Biochemist: The target is a MobA-like NTP transferase domain-containing protein from Pseudomonadota.

Target sequence: MNKINQFTAIVLAADRATGDPVATKAGVACKAFAPIYGTPMIIRVLDALEASDMVKTIIVCGPPKSALPGCPELERRIASGRVSWLPNLDSPSRSANSGLAHIDQNAPVLLTTADHALLTSPIVRYFLGESQKAGSDATVGVVKYEDVAAAFPGAKRTVIRLQDGGVCGCNLYAFINSRGRGLVSFWQRAEDLRKRPWLLIGQTFGFKAVFLYLLGLLTLARGLKAVTARTGIEVQPVFLPFPQAGVDVDKVEDMLLVESVLAGAMPLAQEKTDSPDPFP

Starting binder: SEITVEEFEESLKEVQKEVEKNLEKLKDGKDFEETAQRYINIIDFVIKKKDEYQKKHKDDDDLDEEDKKFFKVLEKRLRIIKKSIKKELKNR

Structural biologist: All the structures and binding outcomes here are computer predictions rather than measurements.

Biochemist: Following E14N and I42F, how does the binder compare with the starting design?

Structural biologist: It is predicted to bind far worse, so both mutations are dropped. In the starting binder, E14 on helix 1 forms a salt bridge with target K208, and I42 on helix 2 rests against target L214 and L215. Asparagine removes the charge, and phenylalanine may be too bulky, but the mutant cannot be placed reliably enough to tell.

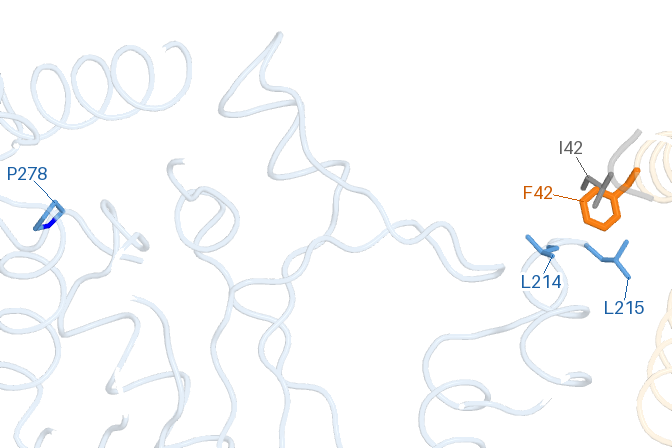
Binder mutation I42F, with the old side chain gray, the new one orange, and target L214, L215 and P278 blue. In every panel, a dashed line is a polar contact in that particular model; only those that persist from model to model count as bonds in the text.

Biochemist: Does I42F paired with F8Y impair binding?

Structural biologist: Yes, predicted binding is impaired, and the starting sequence remains the working design. Binder F8, on helix 1, lies against target F207, and tyrosine adds a hydroxyl to that greasy contact. The binding mode is again uncertain. I42F is common to both setbacks, but neither isolates it.

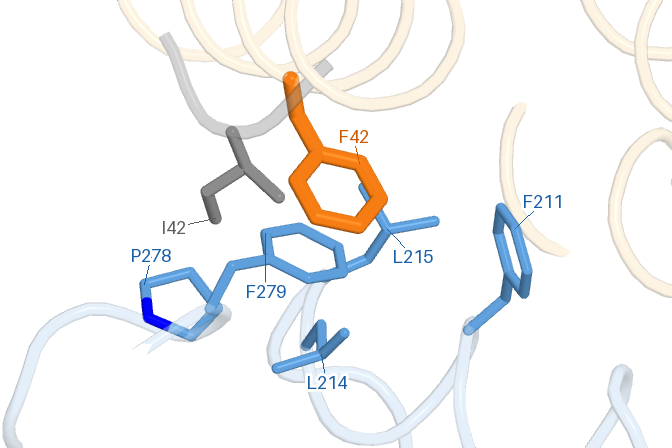
Binder mutation I42F, shown with target F211, L214 and L215.

Biochemist: Is the mutant with S11D and D62F predicted to be the better binder?

Structural biologist: Yes, predicted better, and it becomes the working design. Binder position 11, on helix 1, touches target K208 before and after, and a negative charge plausibly suits that lysine. Loop position 62 has no consistent target contact either way. Binder I3 also gains contacts with target Q203 and R230, including a hydrogen bond from its backbone to Q203. Either mutation could be responsible.

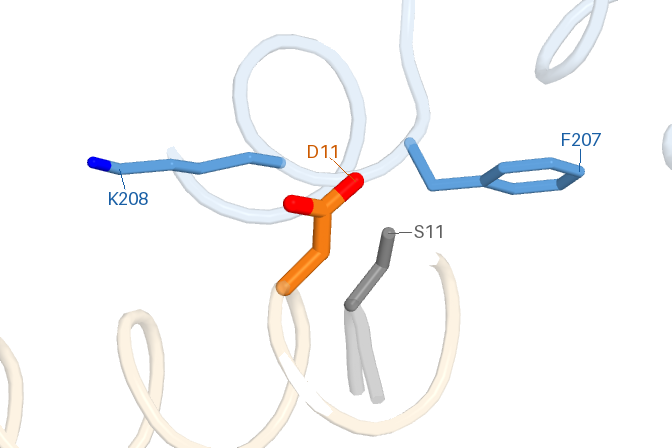
Binder mutation S11D, shown with target F207 and K208.

Biochemist: After D11W and R38W, how does binding compare with the working design?

Structural biologist: It is predicted to be far worse, so neither stays. Binder D11 sits against target K208, while binder R38, on helix 2, hydrogen-bonds to the backbone of target L215. Large, uncharged rings may be poor substitutes there, though the mutant gives no trustworthy complex to inspect.

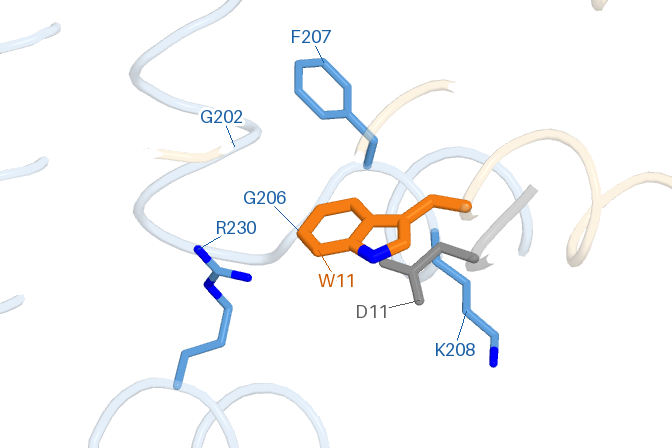
Binder mutation D11W, shown with target F207, K208 and R230.

Biochemist: Does Y39V impair binding?

Structural biologist: Yes, predicted binding is severely impaired, so the tyrosine stays. Both side chains reach target L215 from helix 2, but the much smaller valine probably covers it less well. Binder I3 also loses target Q203 and R230, while binder V46 and F62 pick up target F211 and R196, respectively. With only one mutation, the loss traces to position 39.

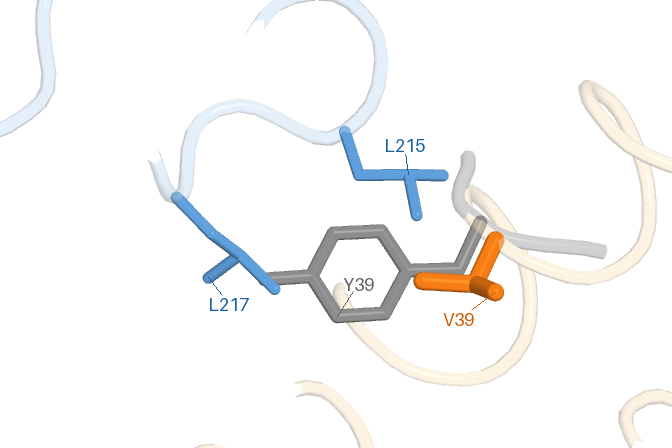
Binder mutation Y39V, shown with target L215 and L217.

Biochemist: Is the mutant with F8M and L63F expected to bind better?

Structural biologist: Yes, predicted better, and both mutations carry forward. Binder M8 keeps the contact with target F207, and its flexible chain may fit more easily than a ring. Loop position 63 has no steady partner before or after. Binder S1 and D11 gain hydrogen bonds to target Q203 and the K208 backbone, respectively, and binder V46 meets target F211. The credit cannot be divided between the mutations.

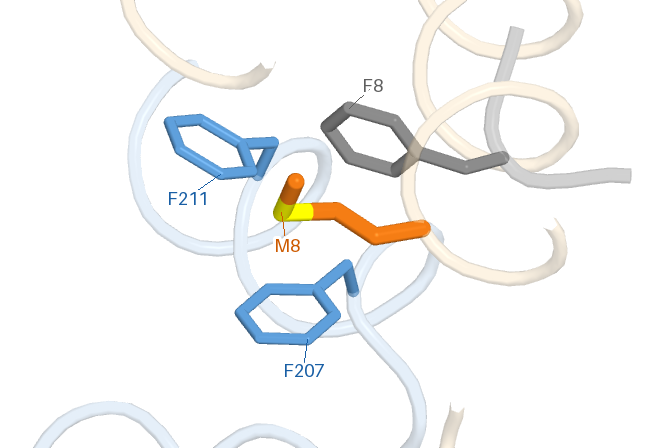
Binder mutation F8M, shown with target F207 and F211.

Biochemist: Following D67A, how does the binder compare?

Structural biologist: It is predicted to bind better and becomes the working design. Binder D67, on helix 3, touches target W198 and forms a salt bridge with target R196. Alanine gives up the bridge but keeps the tryptophan contact. Binder F62 shifts from target K195 to R196, and the binder's N-terminus loses its hydrogen bonds to target Q203. My inference is that a small nonpolar group beside the tryptophan is worth more than the salt bridge.

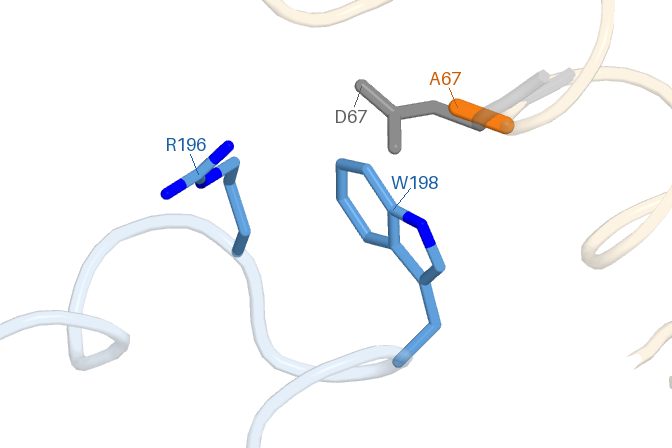
Binder mutation D67A, shown with target R196 and W198.

Biochemist: Do I42R and L74V impair binding?

Structural biologist: Yes, modelled binding is weaker, and neither is kept. Binder R42 still touches target L215, but trades isoleucine's packing against target L214 for a hydrogen bond to its backbone. On helix 3, V74 touches target F211 as leucine does, while binder V46 loses that ring. A charge beside the leucines or a shorter side chain against the ring could each cost hydrophobic packing.

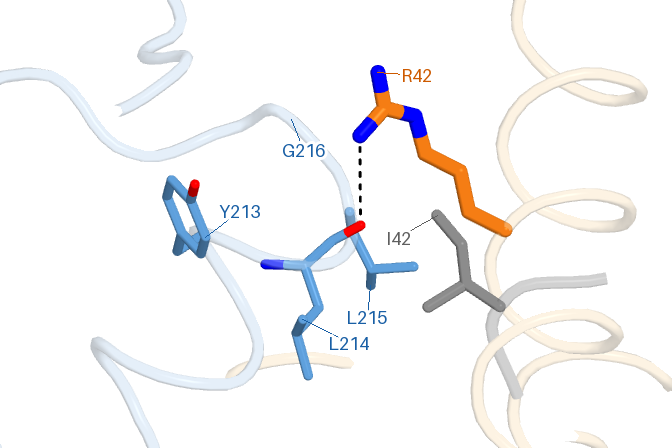
Binder mutation I42R, shown with target L214 and L215.

Biochemist: Is the mutant with A67L and L74K predicted to be the better binder?

Structural biologist: No, predicted far worse, so the working design stands. Unlike alanine, binder L67 makes no steady contact with target W198. Binder K74 keeps target F211 and also reaches W198, but putting a charge among those rings is probably costly. Binder Y53 also loses its hydrogen bond to the backbone of target K195.

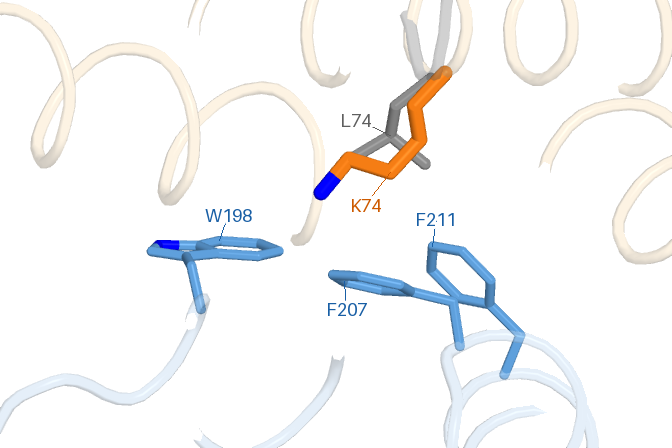
Binder mutation L74K with target W198, F207 and F211, the old binder overlaid on the new pose.

Biochemist: With I3Q and I42Y, how does binding compare?

Structural biologist: It is computed to be worse, and both are dropped. Binder I3, in the N-terminal loop, nestles against target G202 and F207, whereas the polar glutamine finds no lasting partner, although binder T4 now meets F207. Binder Y42 retains target L214 and L215. The lost hydrophobic contact could explain the result, as could a ring fitting poorly at 42.

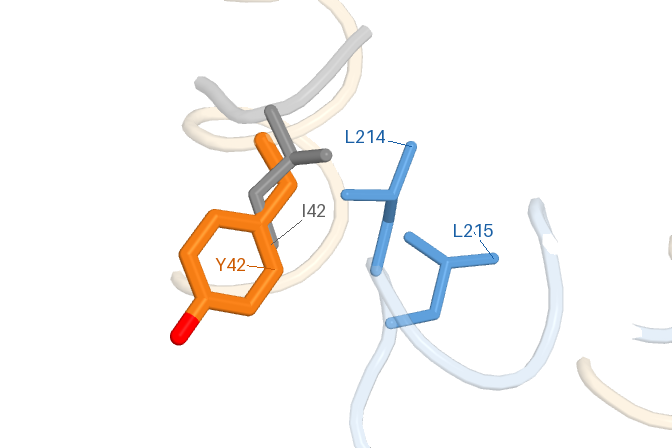
Binder mutation I42Y, shown with target L214 and L215.

Biochemist: Do M8V and F71L impair binding?

Structural biologist: No, predicted binding is left about the same, and the working design is unchanged. Binder position 8 still meets target F207, and position 71, on helix 3, still meets target W198, so smaller hydrophobic residues seem tolerable in this pair. Binder F63 and A67 lose W198, perhaps offset by gains such as a salt bridge from binder E7 to target R230.

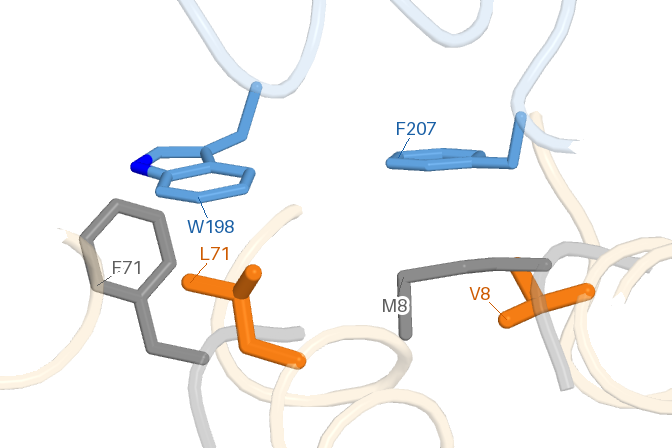
Binder mutations M8V and F71L, shown with target W198 and F207.

Biochemist: Is the mutant with M8F and L74M expected to bind better?

Structural biologist: No, predicted worse, so M8 and L74 stay. Binder F8 touches target F211 as well as F207, and binder M74 extends from target F211 to W198 and F207. Yet contacts disappear elsewhere, including binder I3 with target G202 and binder Y53 with target K195. The new side chains may nudge the rest of the interface out of place.

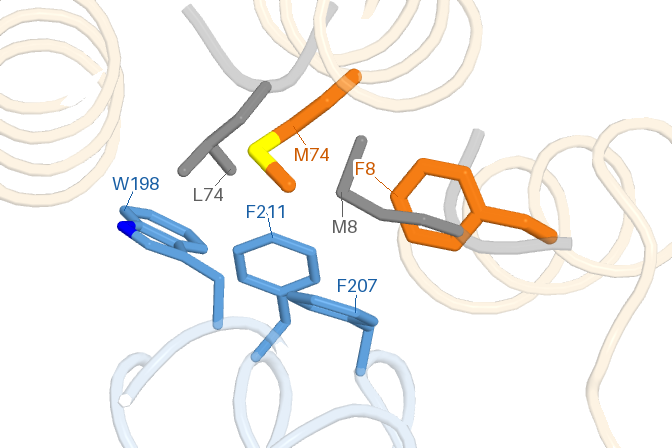
Binder mutations L74M and M8F, shown with target W198, F207 and F211.

Biochemist: Following V19Y, how does the binder compare?

Structural biologist: It is predicted to bind comparably, and the valine is retained. Binder V19, on helix 1, only grazes target L215 and L217, while tyrosine settles against L215. Binder E18 gains a salt bridge with target K208, but binder F70 loses target F207, so the changes may cancel.

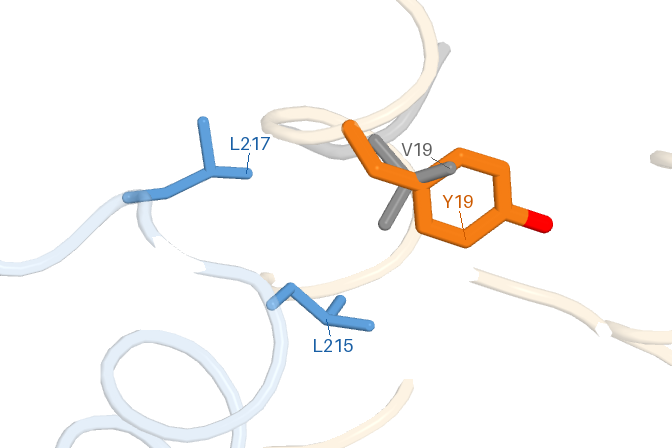
Binder mutation V19Y, shown with target L215 and L217.

Biochemist: Do M8W and V15I impair binding?

Structural biologist: Yes, predicted binding falls sharply, and neither is kept. Binder W8 still touches target F207. On helix 1, I15 keeps valine's contacts with target K208 and F211 but loses L212, and binder D11 loses target F207. Both side chains grow, so crowding is plausible, though these modest contact changes don't fully explain so large a drop.

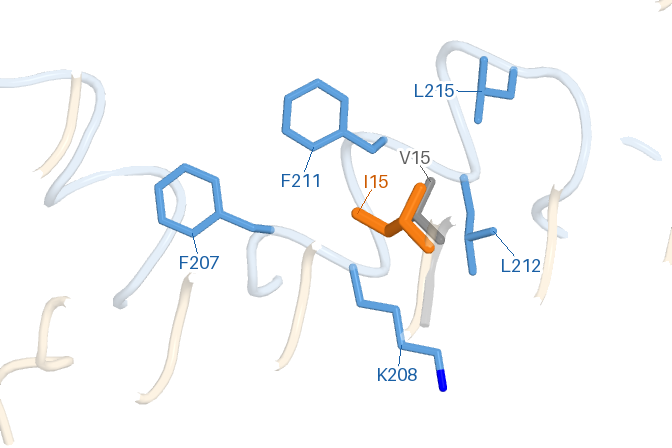
Binder mutation V15I, shown with target K208, F211 and L212.

Biochemist: Which design comes out best overall?

Structural biologist: The one carrying F8M, S11D, D62F, L63F and D67A. It is predicted to bind far better than the start, with a confidently modelled interface.

Final sequence: SEITVEEMEEDLKEVQKEVEKNLEKLKDGKDFEETAQRYINIIDFVIKKKDEYQKKHKDDDFFDEEAKKFFKVLEKRLRIIKKSIKKELKNR

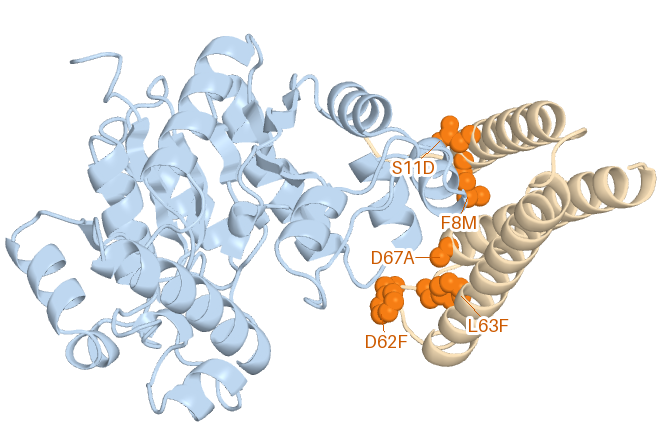
The final complex, with the target pale blue, the binder pale orange, and side chains that differ from the start as orange spheres.

Biochemist: So what does this target want from a binder?

Structural biologist: The predictions favor well-sized hydrophobic side chains over the target's aromatic residues and leucines. Binder I3 and M8 cover target F207, while binder L12, V15, V46, L74 and L78 surround target F211. Binder Y39 and I42 lie against target L215, and binder Y53, F63, A67, F70 and F71 gather around target W198. Acidic residues appear to suit binder positions 11 and 14, beside target K208, and 18, beside target R222.

The clearest predicted preferences, each from a single mutation, are tyrosine over valine at binder position 39 and alanine over aspartate at 67. Paired mutations more tentatively favor isoleucine at 3 and 42, methionine or valine at 8, valine at 15 and leucine at 74. With the same caution, they argue against aromatic rings at 8 and 42, tryptophan at 11 and 38, and positive charges at 42 and 74.